Q: How does this starting design, a 112-residue nanobody, sit on its target? The target is a MobB (molybdopterin-guanine dinucleotide biosynthesis protein B) domain-containing protein from Methanomicrobiales.

Target: MKVIQLAGRSNSGKTTFIKKLIPELNKVGPVGVIKHLGDHDYILEKGKDSTVFFEAGAHISIGIDSTKSVIALHNDSLEEMLTFLFRQGISFAVIEGFKKRSFKKIVLGELETENSLLINPDIPTVLNALDLFDDFYPQALTE

Nanobody: EVQLVESGGGLVQAGGSLRLSCVASGITISDRILAWYRQPPGNERDWVATIDDGRGVYADSVKGRFTVSRDNAKNTLYLQMNSLEPEDTATYYCWDPRHAIWGQGTLVTVSS

Backbone model:
Amino acid sequence: MKVIQLAGRSNSGKTTFIKKLIPELNKVGPVGVIKHLGDHDYILEKGKDSTVFFEAGAHISIGIDSTKSVIALHNDSLEEMLTFLFRQGISFAVIEGFKKRSFKKIVLGELETENSLLINPDIPTVLNALDLFDDFYPQALTE
Amino acid sequence: EVQLVESGGGLVQAGGSLRLSCVASGITISDRILAWYRQPPGNERDWVATIDDGRGVYADSVKGRFTVSRDNAKNTLYLQMNSLEPEDTATYYCWDPRHAIWGQGTLVTVSS
Repeated sequence: MKVIQLAGRSNSGKTTFIKKLIPELNKVGPVGVIKHLGDHDYILEKGKDSTVFFEAGAHISIGIDSTKSVIALHNDSLEEMLTFLFRQGISFAVIEGFKKRSFKKIVLGELETENSLLINPDIPTVLNALDLFDDFYPQALTE
Repeated sequence: EVQLVESGGGLVQAGGSLRLSCVASGITISDRILAWYRQPPGNERDWVATIDDGRGVYADSVKGRFTVSRDNAKNTLYLQMNSLEPEDTATYYCWDPRHAIWGQGTLVTVSS
């Protein structure tokens, strides 16, 4: 599974860029997205039964409609979420944020950071460079 | 201190060839991902090519015309540019993604 991290200051256009990137990556393989919310709590939709059950202490709450599922779970580990994406057969894990992680990254705007593989790329440039991003395997063999 | 110094730019006619060099100091290039970017006059820097473990990856605009390579003994990255077009006119930069270090750039002008 390729890990594609996006870095940039607020208003650098990361969300807009990811929205454009997803459909193009899906032509190559399945895409998962992980967003770092920083100091903000994720606000679940109030009044839904799935939210009510999760807030009551269910460790995992799953809402299923005719086409899709929404999952809430008590887990804040990026590595465990990447493992989950891998086990779902995801080919590209797109990460928005987690600036302190050392993945090779796309940098938007004027942010200077280590492992800046691509600087202000367009979508075709990213698609040409897919092989250069980090590979993630769950349980990297302990040595 | 890590430094990258580009050379080999100049004036060349369309259809011509040119080889750029990027000499690295303060790092060993043998196992490092390094890249070439170019900045056309009045435009932003565009990705040209990246080398990873002896393999080159290229922008569509340069595929089949440009070849990236390295000489580990000389600690030098190369960009071989063939079949040059006026649209290739730019300042060419060597880039070290790991340290976020640019070279000074070398100007390539392709005349029609």

A: The prediction cannot place it reliably. All structures and binding effects here are computed estimates that only experiments could confirm. Numbering runs sequentially along each chain, without an antibody scheme. Each mutant is compared with the baseline, the best design so far.

Q: What does R98Y do? The binder's Arg98, in CDR3, has no defined partner yet.

A: It ranks worse, and the binder still has no dependable position. There are no contacts to explain why an aromatic ring fares worse than the positive charge.

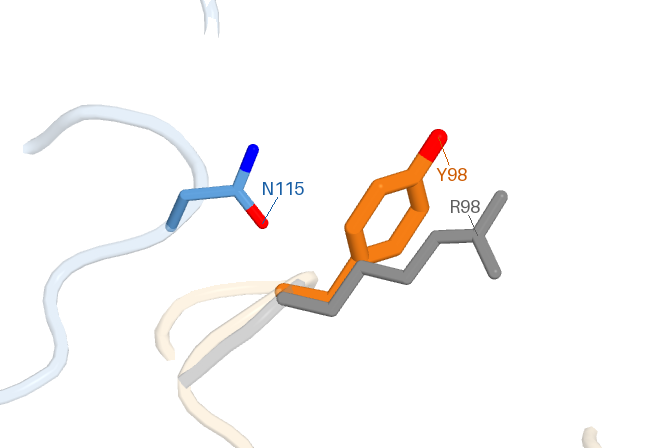
R98Y near target Asn115, with the old side chain in gray, the new one in orange and target residues in blue. Here and below, any dashes link polar atoms that lie close in one sampled model; the text goes by what most predictions agree on, which may be fewer bonds.

Q: And P97I, next door in CDR3? Pro97 also has no settled contacts.

A: This comes out ahead in the prediction and becomes the baseline. A pose emerges, with Ile97 making backbone-to-backbone hydrogen bonds to target Asn115 and Ser116 and resting against Ser116 and Leu117. Proline lacks a backbone NH and restricts the chain's shape, so replacing it probably lets CDR3 pair with this target loop, while isoleucine adds a nonpolar surface for Leu117.

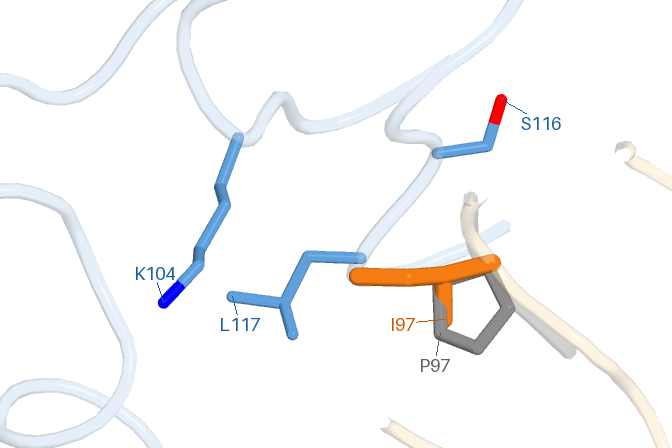
P97I with target Lys104, Ser116 and Leu117.

Q: How about I33D/R98L? Ile33, in CDR1, leans on target Lys104, while Arg98 grazes target Glu114 and Asn115.

A: The modelled interaction gets much weaker, and the pose is no longer trustworthy. Aspartate might seem a natural partner for lysine, but it gives up nonpolar contact with the lysine's carbon chain, and Leu98 removes a positive charge near Glu114. Either could be responsible.

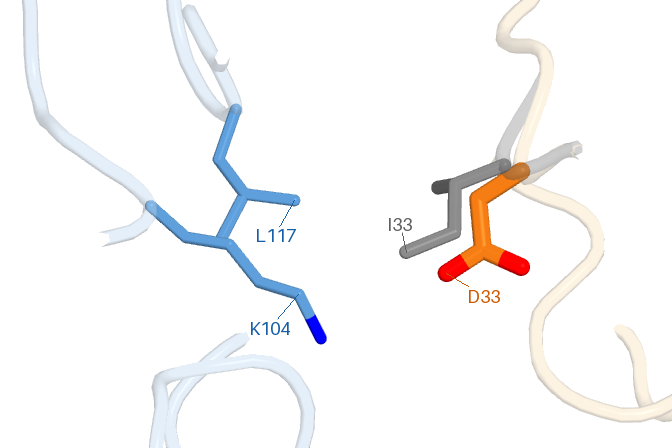
I33D overlaid on the baseline pose, with target Lys104 and Leu117.

Q: What happens with T50W/W95N/I97R? Thr50, in CDR2, touches target Leu132. Trp95, in CDR3, hydrogen-bonds to the backbone of target Ser116 and lies against Ile119, and Ile97 holds the 115–117 loop.

A: The mutant ranks far worse, with no clear placement. It puts a bulky ring at position 50 and polar groups where two hydrophobic side chains met the target. Any of these could disrupt the fit.

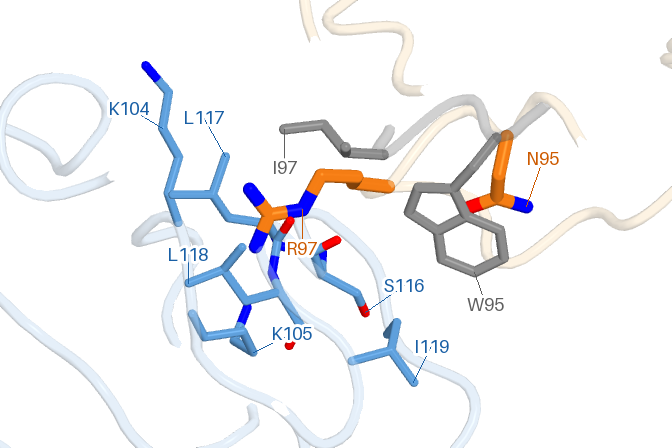
I97R and W95N overlaid on the baseline pose, with target Lys104, Lys105 and Ser116 through Ile119.

Q: What about I33P/D52E? Ile33 contacts target Lys104, and Asp52, in CDR2, just brushes Lys104 and Leu132.

A: The pair falls far behind in the prediction, and the docking becomes uncertain. Proline constrains the CDR1 backbone and glutamate pushes the negative charge farther out, but their effects cannot be separated here.

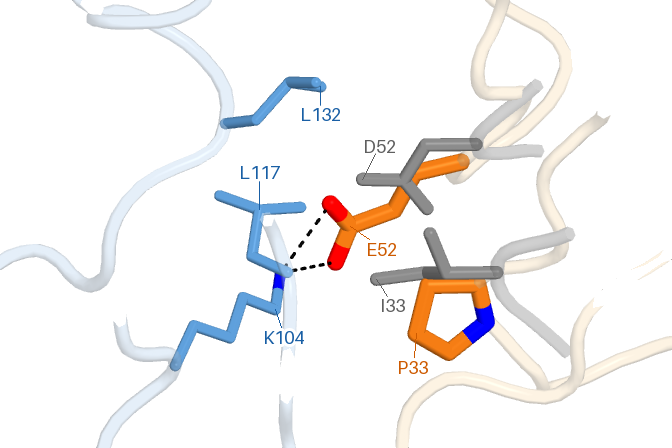
D52E and I33P with target Lys104, Leu117 and Leu132.

Q: Arg55, in CDR2, rests against target Asp131. What does R55K change?

A: The ranking is about the same, so Arg55 stays. Lys55 forms a salt bridge with Asp131, yet this brings no clear predicted gain, perhaps because water competes well for charged groups at a protein surface.

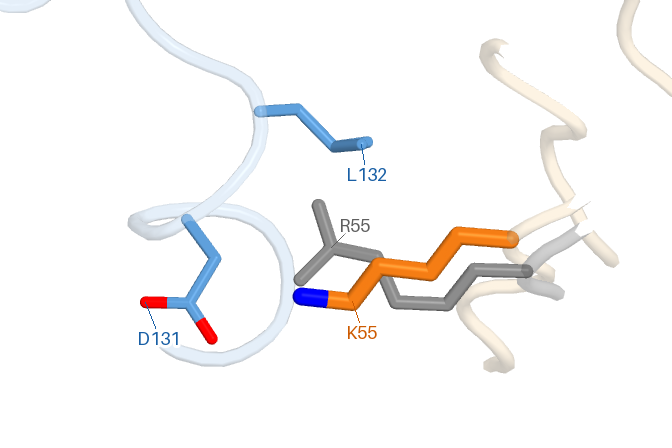
R55K with target Asp131 and Leu132.

Q: And R55F/Y58S? Besides Arg55 on Asp131, this involves CDR2's Tyr58, which lightly touches target Asn128.

A: It ranks much worse, and the binder loses its defined position. Phenylalanine cannot complement the charge of Asp131, and serine removes most of the bulk at position 58. The cost may come from either or both.

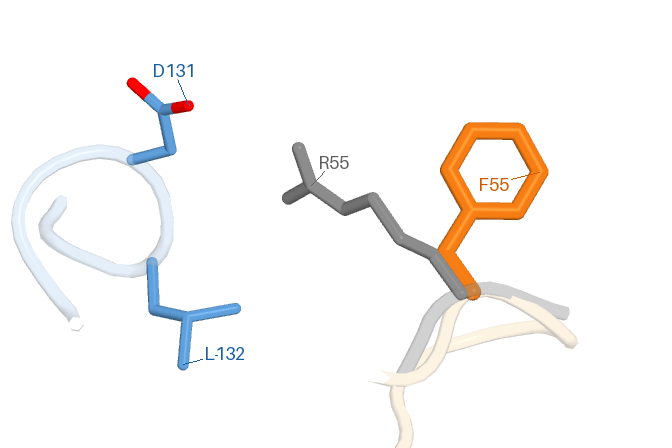
R55F overlaid on the baseline pose, with target Asp131 and Leu132.

Q: What does T50M do on its own, where Thr50 meets target Leu132?

A: The modelled interaction weakens sharply, leaving no reliable pose. Methionine is usually a comfortable neighbor for leucine, so the likely problem is shape: a long chain may not fit where compact, branched threonine does.

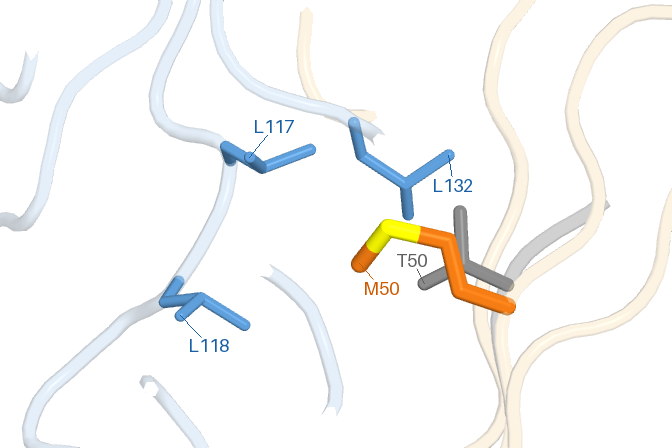
T50M with target Leu117, Leu118 and Leu132.

Q: How does I33T/Y58I fare? Ile33 sits against target Lys104, and Tyr58 skims target Asn128.

A: It ranks better, and both edits carry forward. Thr33 only grazes Lys104 and Leu117, while the backbone of Ile58 hydrogen-bonds to Asn128. The binder's framework joins in too: Trp47 gains contact with target Ala129, and Asp60 lies against Asn128 and bonds to it through its own backbone. The binder seems to settle more closely on this target helix, though neither edit can take the credit alone.

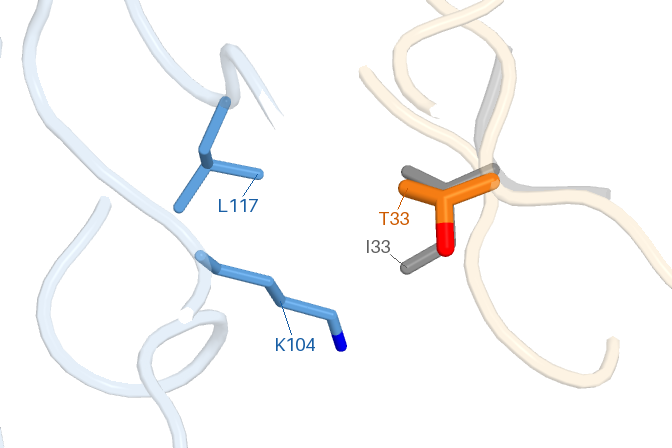
I33T with target Lys104 and Leu117.

Q: What about T33P/W95F/R98K? Thr33 is in light contact with target Lys104 and Leu117, Trp95 bonds to the Ser116 backbone and touches Ile119, and Arg98 brushes Glu114 and Asn115.

A: The modelled interaction gets stronger, making this the new baseline. Pro33 still skims Lys104. Phe95 lacks tryptophan's hydrogen bond donor but lies against Ser116 and Ile119, and Lys98 makes a backbone-to-backbone bond with Asn115. The smaller ring may let CDR3 pair more closely with the loop, although the gain belongs to the set. Proline at 33 is evidently acceptable in this setting, with Asp52 intact.

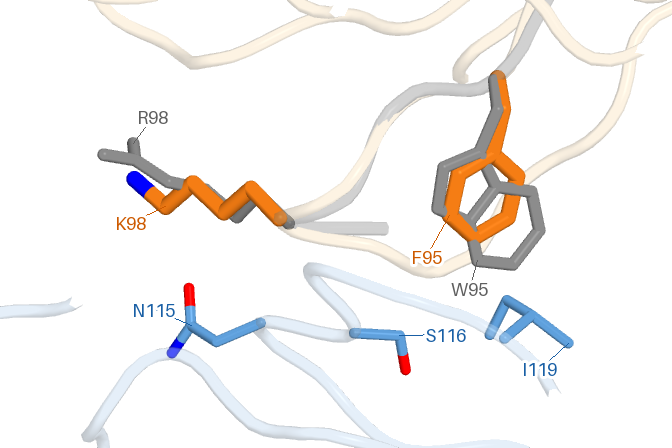
W95F and R98K with target Asn115, Ser116 and Ile119.

Q: Thr50 still contacts target Leu132. What is the effect of T50D?

A: This lands far behind in the prediction, without a credible pose. Aspartate is close to threonine in size, but it would bring a charge up against leucine. Taken with methionine, it suggests that the site needs a side chain both compact and uncharged.

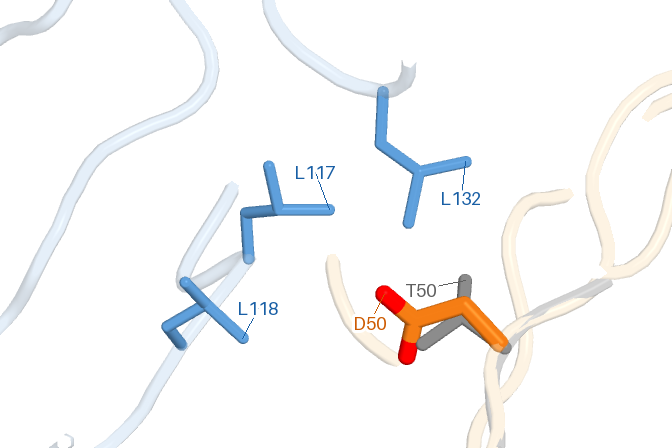
T50D overlaid on the baseline pose, with target Leu117, Leu118 and Leu132.

Q: And I58W? In the current baseline, Ile58 has only glancing contact with target Asn128.

A: It ranks worse. Trp58 also grazes Asn128, and the binder's Val57 now touches that residue, but Trp47 loses target Ala129 and Asp60 loses its hold on Asn128. Arg55 also ends up near the like charge of target Lys2. These framework contacts were also missing with Tyr58, so a large ring here may hinder seating on the helix.

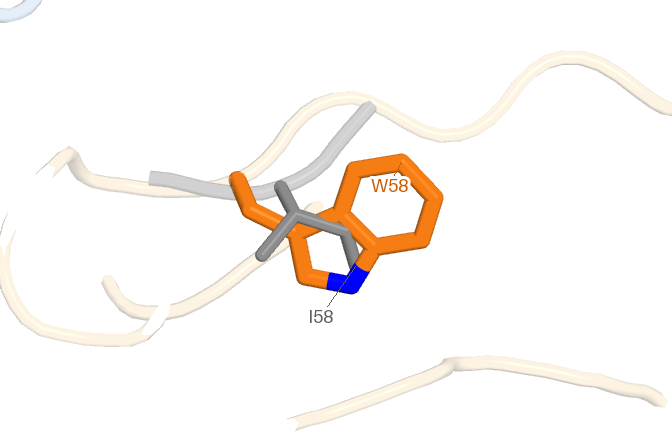
I58W, with no target residue close enough to be drawn.

Q: What does D53G/V57A do in CDR2? Asp53 has no consistent target partner, while Val57 rests on target Leu132.

A: The modelled interaction is far weaker, and the placement turns unreliable. Alanine shortens a hydrophobic contact, and glycine may loosen the loop. A residue can shape a loop without touching the target, so neither edit can be ruled out.

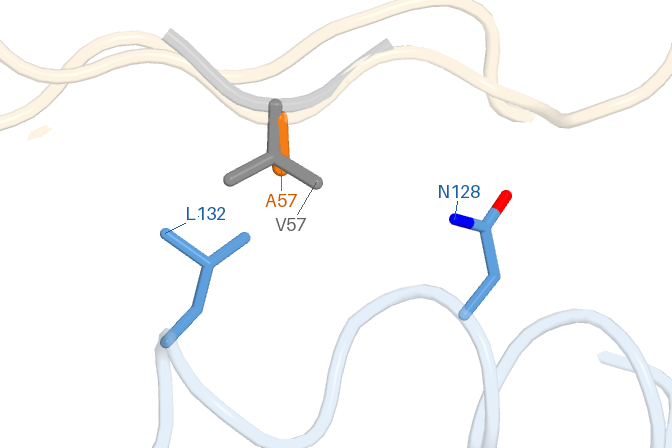
V57A overlaid on the baseline pose, with target Asn128 and Leu132.

Q: How about V57P/I97R? Val57 touches target Leu132, and Ile97 pairs with the backbone of target Asn115 and Ser116 while lying along them and Leu117.

A: The result ranks far worse, and the binder adopts a different pose. Pro57 now meets target Glu112. Arg97 hydrogen-bonds to Ser116, lies along Leu117, Leu118 and Ile119, and pairs with the Ile119 backbone. These new contacts apparently do not make up for the original arrangement, and either edit could have caused the shift.

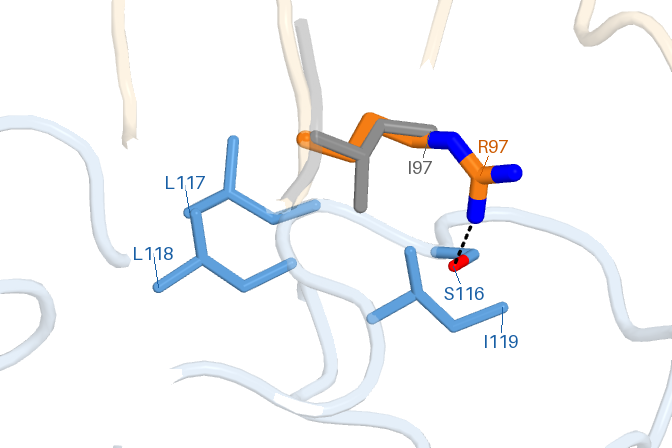
I97R with the baseline laid onto the mutant's pose, showing target Ser116 through Ile119.

Q: What does R55K do on this baseline, where Arg55 still lies against target Asp131?

A: The ranking again holds about level, and arginine is retained. This time Lys55 merely brushes Asp131 and Leu132. With a similar result whether or not the salt bridge forms, that bridge seems to matter little.

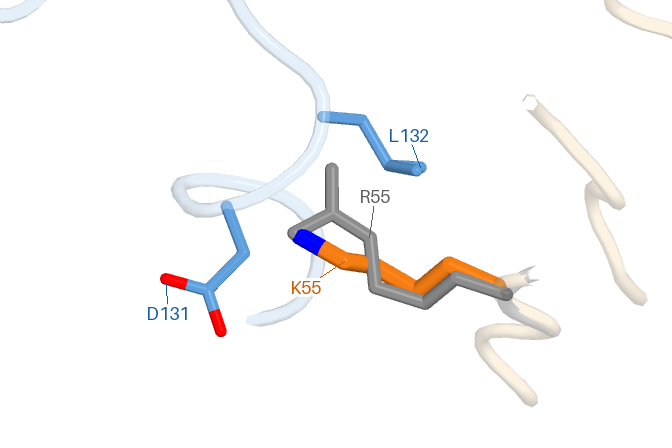
R55K with target Asp131 and Leu132.

Q: And V57A alone, at the contact between Val57 and target Leu132?

A: It comes out behind in the prediction. Ala57 touches target Ala129 instead. Among the binder's other residues, Trp47 loses Ala129, Asp60 loses its backbone bond to Asn128, and Arg55 leaves Asp131 and sits near target Lys2. Valine's branches probably brace CDR2 against the helix. The drop is smaller than with D53G/V57A, suggesting that the glycine added to that loss.

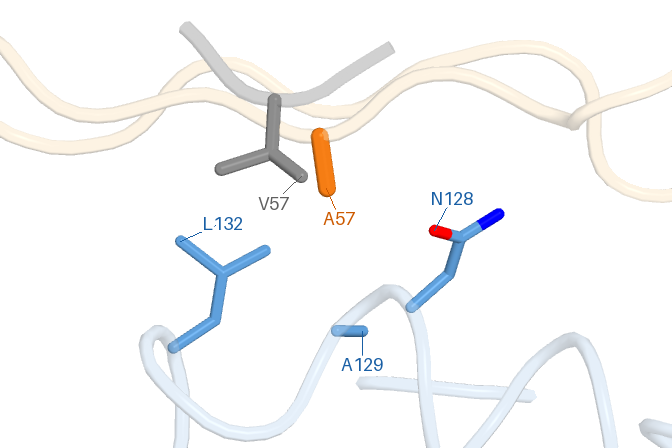
V57A with target Asn128, Ala129 and Leu132.

Q: What about I97V, given Ile97's backbone pairing and close contact with the target's 115–117 loop?

A: The modelled interaction is essentially unchanged, so Ile97 remains. Val97 keeps the backbone bonds to Asn115 and Ser116 and the contacts through Leu117, although framework Tyr37 no longer rests on target Ile119. Both residues are nonpolar and branch next to the backbone, which seems to count for more than isoleucine's extra carbon.

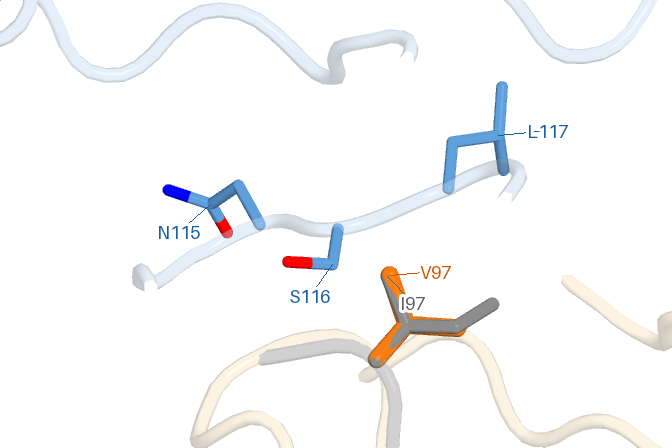
I97V with target Asn115, Ser116 and Leu117.

Q: Asp31, in CDR1, makes no lasting contact with the target. What does D31G do?

A: It ranks about the same and is not carried forward. Gly31 finds no steady partner either, consistent with a position outside the interface.

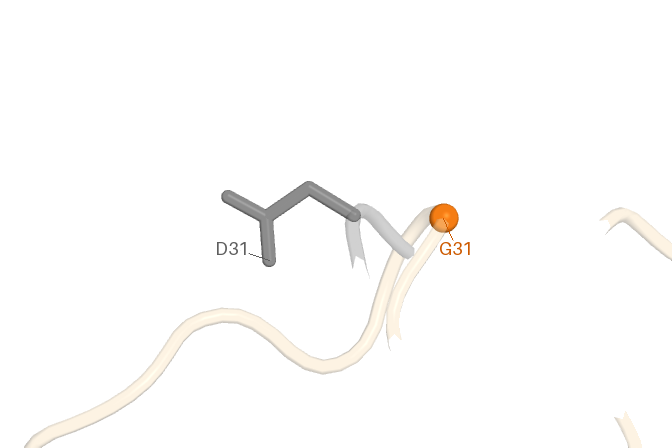
D31G, with no target residue near enough to be drawn.

Q: Which design is best overall?

A: The one carrying I33P/Y58I/W95F/P97I/R98K relative to the start. It ranks far better than the starting nanobody, and its predicted interface is moderately confident.

Its sequence: EVQLVESGGGLVQAGGSLRLSCVASGITISDRPLAWYRQPPGNERDWVATIDDGRGVIADSVKGRFTVSRDNAKNTLYLQMNSLEPEDTATYYCFDIKHAIWGQGTLVTVSS

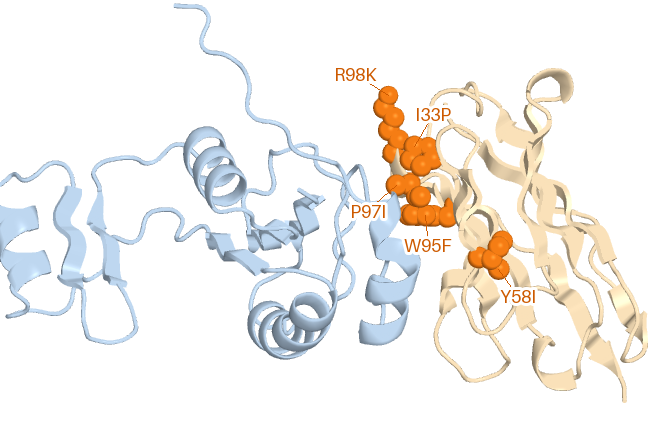
The whole final complex, with the target in pale blue, the binder in pale orange and side chains that differ from the start as orange spheres.

Q: What does this target want from a binder?

A: The predictions favor gripping two neighboring features. One is the target loop from Asn115 to Ile119, which pairs with the backbone of binder residues 97 and 98. Position 97 suits isoleucine or valine, and 95 carries an aromatic ring against Ile119, helped by framework Tyr37. Lysine at 98 and phenylalanine at 95 are supported only as part of a combined change.

The other is the helical surface from target Thr125 to Leu132. It favors compact, uncharged side chains against Leu132, namely the binder's Thr50 and Val57, and isoleucine over tryptophan at 58. Framework Trp47 covers target Leu118, Thr125, Asn128 and Ala129, while Asp60 hydrogen-bonds to Asn128. Arginine and lysine serve about equally at 55 near target Asp131, and the binder's Asp52 forms a salt bridge with target Lys104.

The predictions argue against proline at 97, a long or charged side chain at 50, trimming 57 to alanine and a bulky ring at 58. Arginine at 97 and glycine at 53 also call for caution, though each appears only alongside other edits.